The target is a RimJ/RimL family protein N-acetyltransferase from Halobacteria.

Target sequence: MPGPVFLTGDDVTLRTVERDDLDFLQRNRNHPAVRRWMPRVQPENREQLEADFEGYMSDTGGVNLLACVDGDAVGFCSLFDVNHDSGRAELAAWVTPDAQGAGYGTEAAELLVEYAFAERRLHRLVAGALATNEPSRAGLETLGFVEEGRQRDQYFVDGEYVDRVLYGLLESEWRNGAS

Starting nanobody, numbered sequentially along the chain: QVQLVESGGGLVQAGGSLRLSCAVSGRILRIYLIGWFRQAPGKEREFVATILWGNGKTLYADSVKGRFTISRDTAKNMVFLQMNSLKIEDTALYYCAVGRPKGAGEEPTESDVKYWGQGTQVTVSS

Predicted structure:
Amino acid sequence: MPGPVFLTGDDVTLRTVERDDLDFLQRNRNHPAVRRWMPRVQPENREQLEADFEGYMSDTGGVNLLACVDGDAVGFCSLFDVNHDSGRAELAAWVTPDAQGAGYGTEAAELLVEYAFAERRLHRLVAGALATNEPSRAGLETLGFVEEGRQRDQYFVDGEYVDRVLYGLLESEWRNGAS
Amino acid sequence: QVQLVESGGGLVQAGGSLRLSCAVSGRILRIYLIGWFRQAPGKEREFVATILWGNGKTLYADSVKGRFTISRDTAKNMVFLQMNSLKIEDTALYYCAVGRPKGAGEEPTESDVKYWGQGTQVTVSS
């Protein structure tokens, strides 16, 4: 069962990750419809999930939250690679196979972006997506992220090399809606 | 959670102009696709125009392109539909609507709408 609500949206709440959530995370991080977009090619056993929980998921440097609808976990989102000297962080999210296509990942990302700028007082957020990940790219663009570059053949996925598209968002763009 | 109040409907002669307003209350997320549908008597409700709250990107039904302009005022939480060169076939009940995009730039349908306004009548006379 997910922890207490930290951020509240329309359909989505973002809740703390608790040890009881590790089964949910393990199932989805190994699921083809989720892991292909990360991308992740190595299996993850429970001990590896426990190590992540005790490590970066409990580290105060980053932010790690479950996206929930009607109290049920439907995804995960995070701020990581936080650089407070320059006011920058990277944003990531994924959604369970059954919940994909409903805009929940984009809503989760919106909540985390507002938090990052308003409460963590960051200046800039970055994100990346496989060039073939049309839903994620559309979601980032909906939130006002601007394409900043393309890493050619960055990943090997489903038998082919795939580009990673790089995106950025400035706090001023978020506040003014100019992006 | 979100309430929508339309205004600006009325009677106008063909070739005339009208501006509809939609006041949006509640928490407005940047992922909201806010716009207009219309329903003529005896017909199904059809898409007219939409604007993405977060970045202002617009989409129009082919039947209104070049005549209607959708815009937003984020400071006042308002969405507007400027209707020019009105035709008799534009006569309809116009609904403000809020939904979430399901992917890149696709035209919304009724099933994509999460919140509806009560509608404002537009009547175009010859």

Every structure and binding effect described here is predicted by computation, not measured.

## Round 1

Mutating L to H at position 29, I to K at 31, L to T at 52 and G to R at 54 gives a large predicted loss. In the starting binder, L29 and I31 in CDR1 rest against the target helix around E107, while L52 in CDR2 touches target T142. The variant has no reliable docking arrangement, perhaps because three hydrophobic side chains turn polar at once. The starting design remains the current lead.

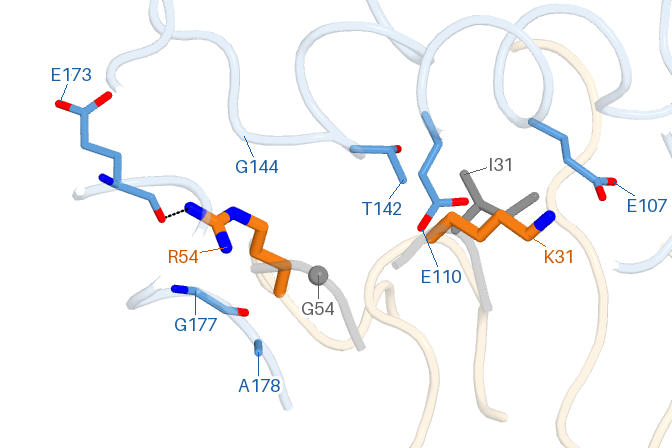
I to K at 31 and G to R at 54 near target E110 and T142, with old side chains gray, new ones orange and target residues blue. Only one of the repeated predictions is pictured each time, with dashes for its possible hydrogen bonds; some don't hold up in repeat predictions, and the text doesn't count them.

## Round 2

L to T at position 52, G to S at 54, N to F at 55 and R to Y at 100 also produce a large predicted loss. Binder R100, in CDR3, forms salt bridges with target D11 and E107, and binder N55 hydrogen-bonds to the backbone of target E141. Tyrosine lacks the charge and phenylalanine the hydrogen-bond donor, either of which may explain why no convincing complex emerges.

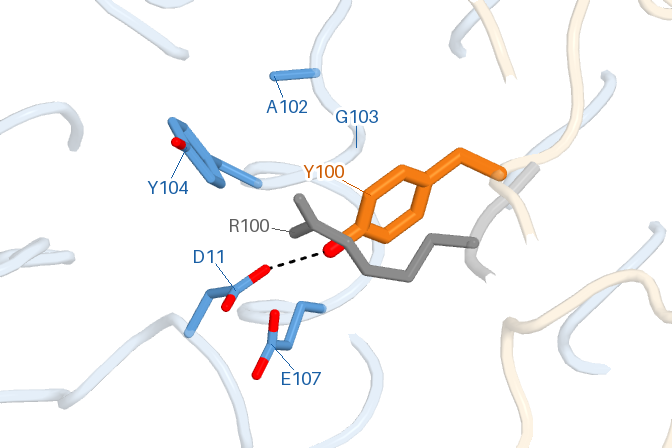
R to Y at 100 beside target D11, A102 and E107.

## Round 3

With L to G at position 33, K to R at 102, E to L at 106 and S to D at 111, predicted binding is essentially unchanged. None of these binder positions touches the target consistently, before or after, which probably explains their tolerance. The mutations are not kept.

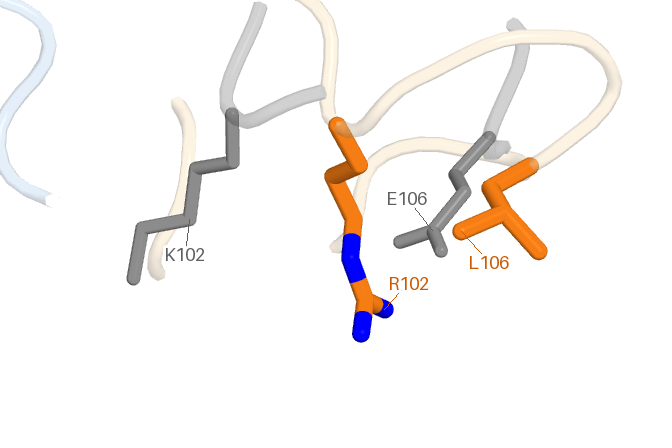
K to R at 102 and E to L at 106, with the old binder overlaid on the new pose and no target residue close enough to show.

## Round 4

I to F at position 31 and R to K at 100 bring a predicted gain. Binder F31 keeps the packing against target T106 and E107 and the backbone hydrogen bond to E110, but leaves T142. Binder K100 still pairs with target D11 and bonds to the A102 backbone, but gives up E107. The binder's N55 hydrogen bond also disappears, so the contacts do not explain the gain. This variant becomes the current lead.

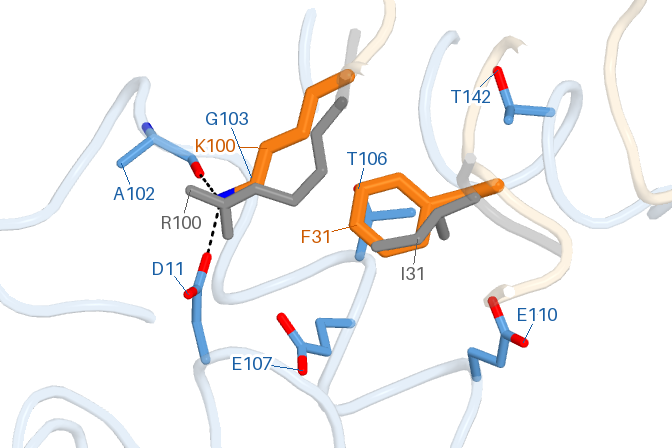
I to F at 31 and R to K at 100 among target D11, T106, E107 and E110.

## Round 5

A large predicted loss follows K to H at position 100 and K to R at 114. Both of the binder's CDR3 lysines form salt bridges with target D11 in the lead, and the variant cannot be placed with confidence. Arginine preserves the charge, so the shorter, mostly neutral histidine is the likelier cause, though neither is tested alone.

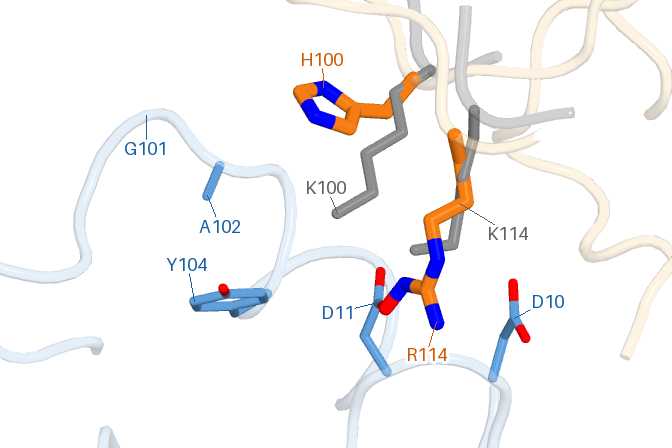
K to H at 100 and K to R at 114 near target D10 and D11.

## Round 6

The combination of L to N at position 29, F to G at 31, L to V at 52 and K to R at 114 registers a large predicted loss. Binder L29 and F31 lie against the target helix spanning T106 to E110. Asparagine and glycine remove much of that nonpolar surface, and valine shortens the reach toward target T142, plausibly leaving too little to define a pose.

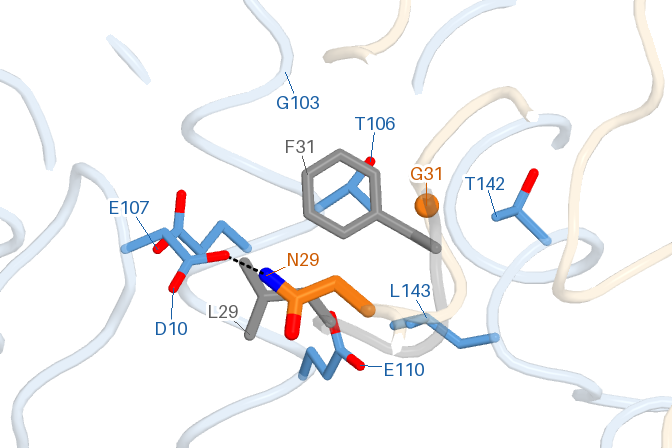
F to G at 31 and L to N at 29 facing target T106, E107 and E110.

## Round 7

L to Y at position 29, K to R at 100, P to A at 101 and A to V at 104 yield a predicted gain. The binder shifts. Its Y29 packs against target G9, D10 and E110 and hydrogen-bonds to the D10 backbone, where leucine touched E107 and E110. Its restored R100 bridges target D11 and E107 and bonds to the backbones of A102 and G103, as suits a group with several hydrogen-bond donors.

Binder A101 and V104, at positions previously out of steady contact, graze target G103 and A138 respectively. Binder K114 gains packing against target D10, while F31 leaves target T106. No single mutation can be credited, and all four carry forward in the current lead.

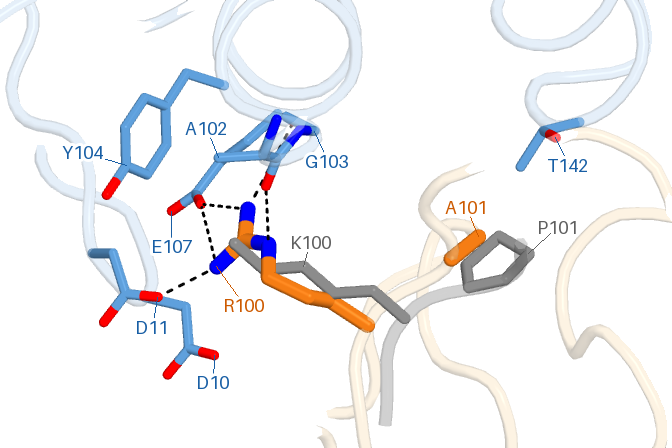
K to R at 100 and P to A at 101 beside target D11, A102, G103 and E107.

## Round 8

Y to F at position 29 and R to Q at 100 result in a predicted loss. Binder F29 packs as tyrosine does, but lacks the hydroxyl and loses the bond to the target's D10 backbone. Neutral Q100 only brushes the target residues that arginine holds. A new bond from binder T74 to the target's A178 backbone apparently fails to compensate.

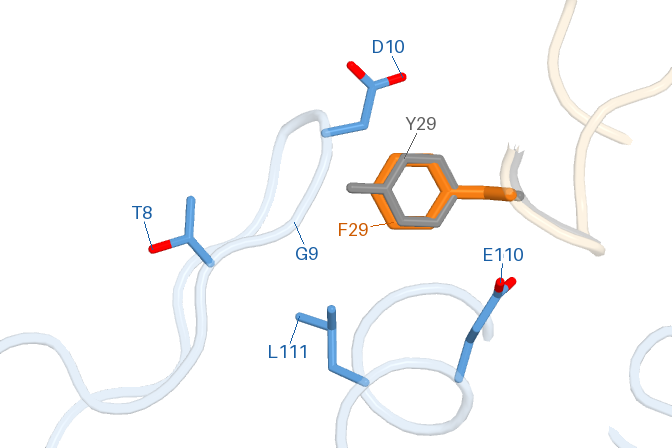
Y to F at 29 beside target G9, D10 and E110.

## Round 9

For Y to H at position 29, R to I at 30, G to S at 54 and N to Y at 55, the prediction is a large loss. In the lead, binder R30 forms a salt bridge with target E110 and bonds to the backbones of W174 and A178, which isoleucine's side chain cannot do. The lead's Y29 packing and N55 bond to target E141 are also at stake, and no dependable pose remains to separate these effects.

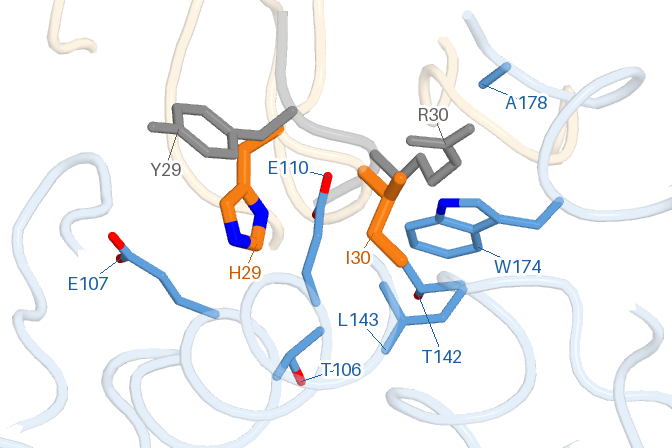
R to I at 30 and Y to H at 29, overlaid on the earlier design's pose, near target E110, W174 and A178.

## Round 10

Changing Y to V at position 29, Y to F at 32, L to I at 52 and R to G at 100 causes a large predicted loss. Both binder tyrosines hydrogen-bond to target D10, and neither replacement has a hydroxyl. Glycine also erases the R100 salt bridges. Stripping so many polar partners from one acidic patch probably explains the uncertain docking.

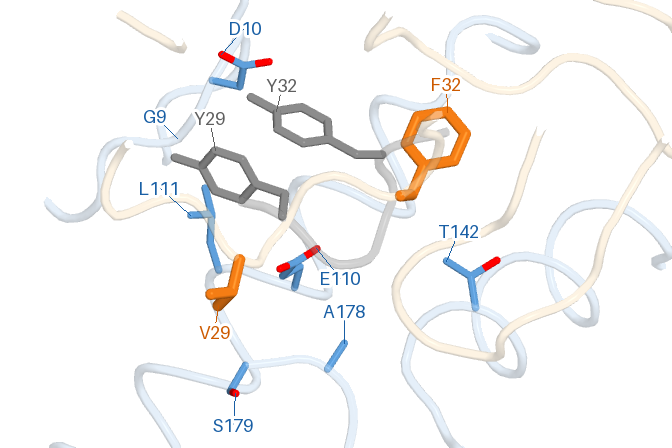
Y to V at 29 and Y to F at 32, overlaid on the earlier design's pose, near target G9, D10 and E110.

## Round 11

Y to D at position 29 and N to D at 55 lead to a large predicted loss, with no trustworthy pose. In the lead, these binder residues meet target D10 and E110, and the E141 backbone, respectively. Aspartates there would likely be repelled by the target's own carboxylates.

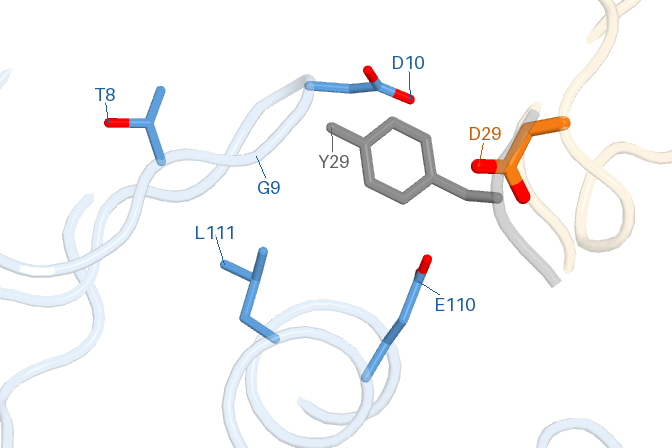
Y to D at 29 near target D10 and E110.

## Round 12

Two serine mutations, Y to S at position 29 and L to S at 52, incur a large predicted loss. No clear binding arrangement survives. Serine keeps a hydroxyl, but is probably too short to replace the binder's ring against target G9 and D10 or its leucine against target T142.

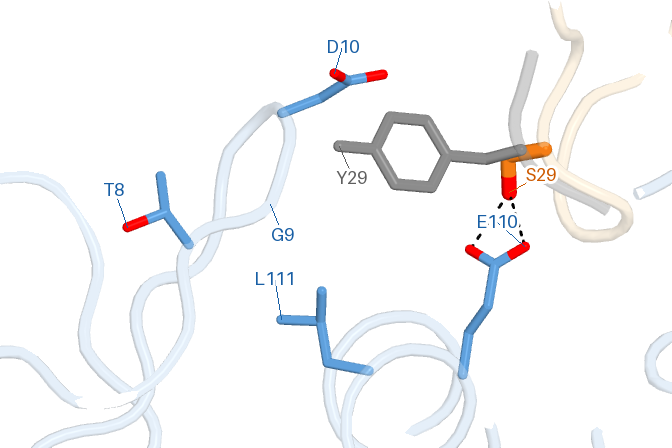
Y to S at 29 near target G9, D10 and E110.

## Round 13

L to G at position 52 and G to A at 54 come out as a predicted loss. Binder G52 loses the contact with target T142, while A54, like glycine, only skims target T142 and A178. Binder F31 adds packing on target E110. The complex persists without the leucine, suggesting that it helps but is not indispensable.

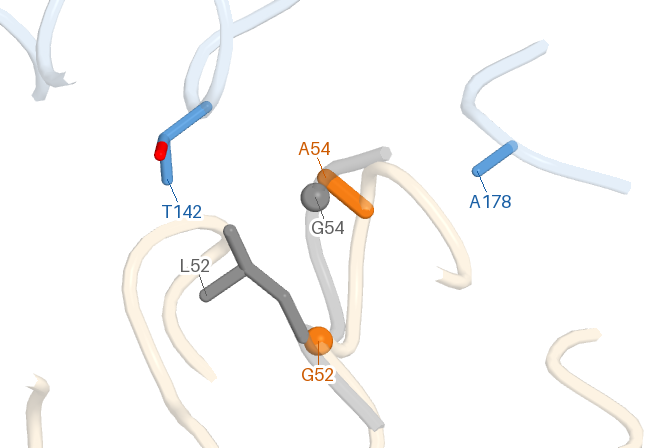
G to A at 54 and L to G at 52 near target T142 and A178.

## Round 14

R to K at position 30, F to W at 31, Y to W at 32 and L to V at 52 amount to a large predicted loss. Although each mutation stays within its chemical class, the pose becomes unreliable. Lysine may not reproduce binder R30's bonds to target E110, W174 and A178, and the tryptophans may crowd target E107 and D10.

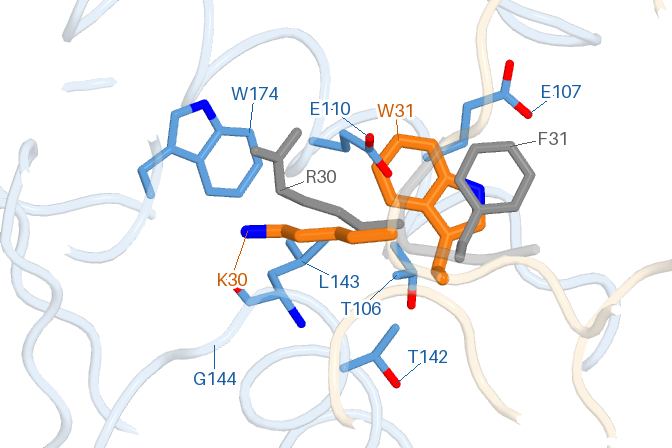
F to W at 31 and R to K at 30, overlaid on the earlier design's pose, near target E107, E110 and W174.

## Round 15

Y to W at position 29 and Y to R at 115 leave predicted binding about level. Binder W29 loses the backbone hydrogen bond but extends the ring's packing to target L111. Binder R115 makes no lasting contact, whereas tyrosine bonds to target D10. Packing on D10 also passes from binder K114 to F31. These changes may cancel, and the current lead stays.

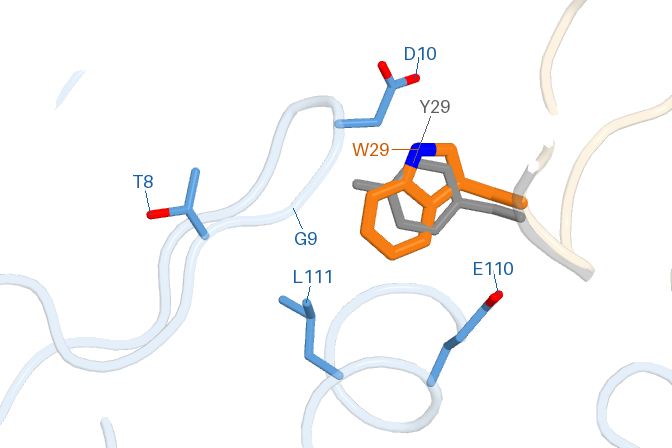
Y to W at 29 beside target G9, D10, E110 and L111.

## Round 16

R to L at position 30, L to R at 52, G to S at 54 and K to L at 114 give a large predicted loss. The leucines remove the binder's salt bridges to target E110, D10 and D11, while arginine replaces the hydrophobic contact with target T142. Any of these could contribute to the lack of a credible complex.

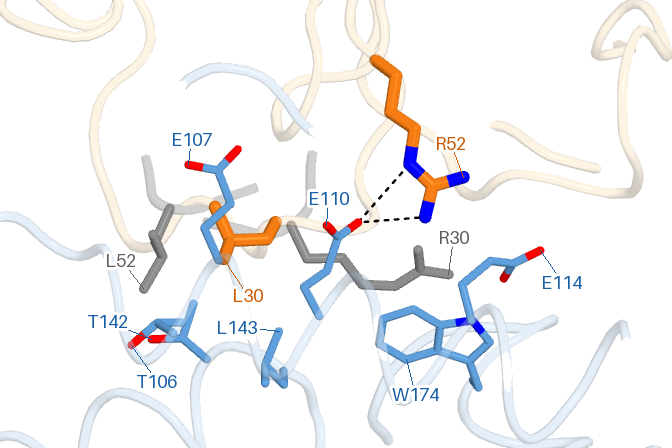
R to L at 30 and L to R at 52 near target E110, T142 and W174.

## The resulting design

The best design overall comes from round 7. It carries L to Y at position 29, I to F at 31, P to A at 101 and A to V at 104. Together they give a large predicted gain over the start, with moderate confidence in the modelled interface.

Final sequence: QVQLVESGGGLVQAGGSLRLSCAVSGRIYRFYLIGWFRQAPGKEREFVATILWGNGKTLYADSVKGRFTISRDTAKNMVFLQMNSLKIEDTALYYCAVGRAKGVGEEPTESDVKYWGQGTQVTVSS

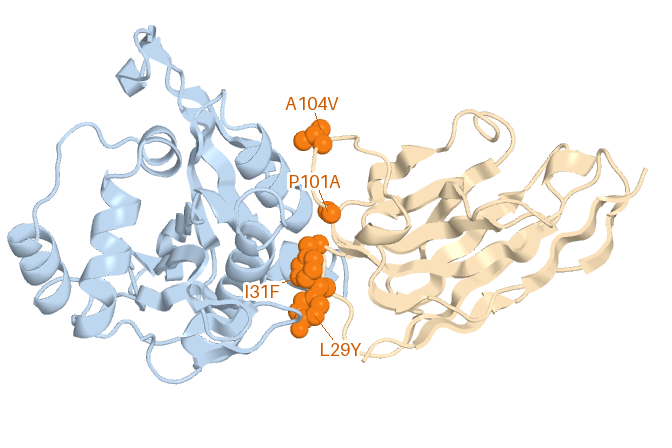
The whole final complex, with the target pale blue, the binder pale orange and side chains that differ from the start as orange spheres.

## What this target wants

The predictions favor positive charges and hydrogen-bond donors facing the target's acidic D10, D11, E107 and E110. On the binder, that means arginine at 30, arginine or lysine at 100, lysine at 114 and tyrosine at 32. They also favor bulky packing groups: tyrosine or possibly tryptophan at 29, phenylalanine at 31, and leucine at 52 against target T142. Binder R27, W53, N55, T74 and Y115 add supporting contacts.

Because mutations always come in groups, each preference is an inference. The predictions argue against small or acidic residues at binder position 29, removing the positive charge at 30, 100 or 114, and shrinking several packing side chains at once.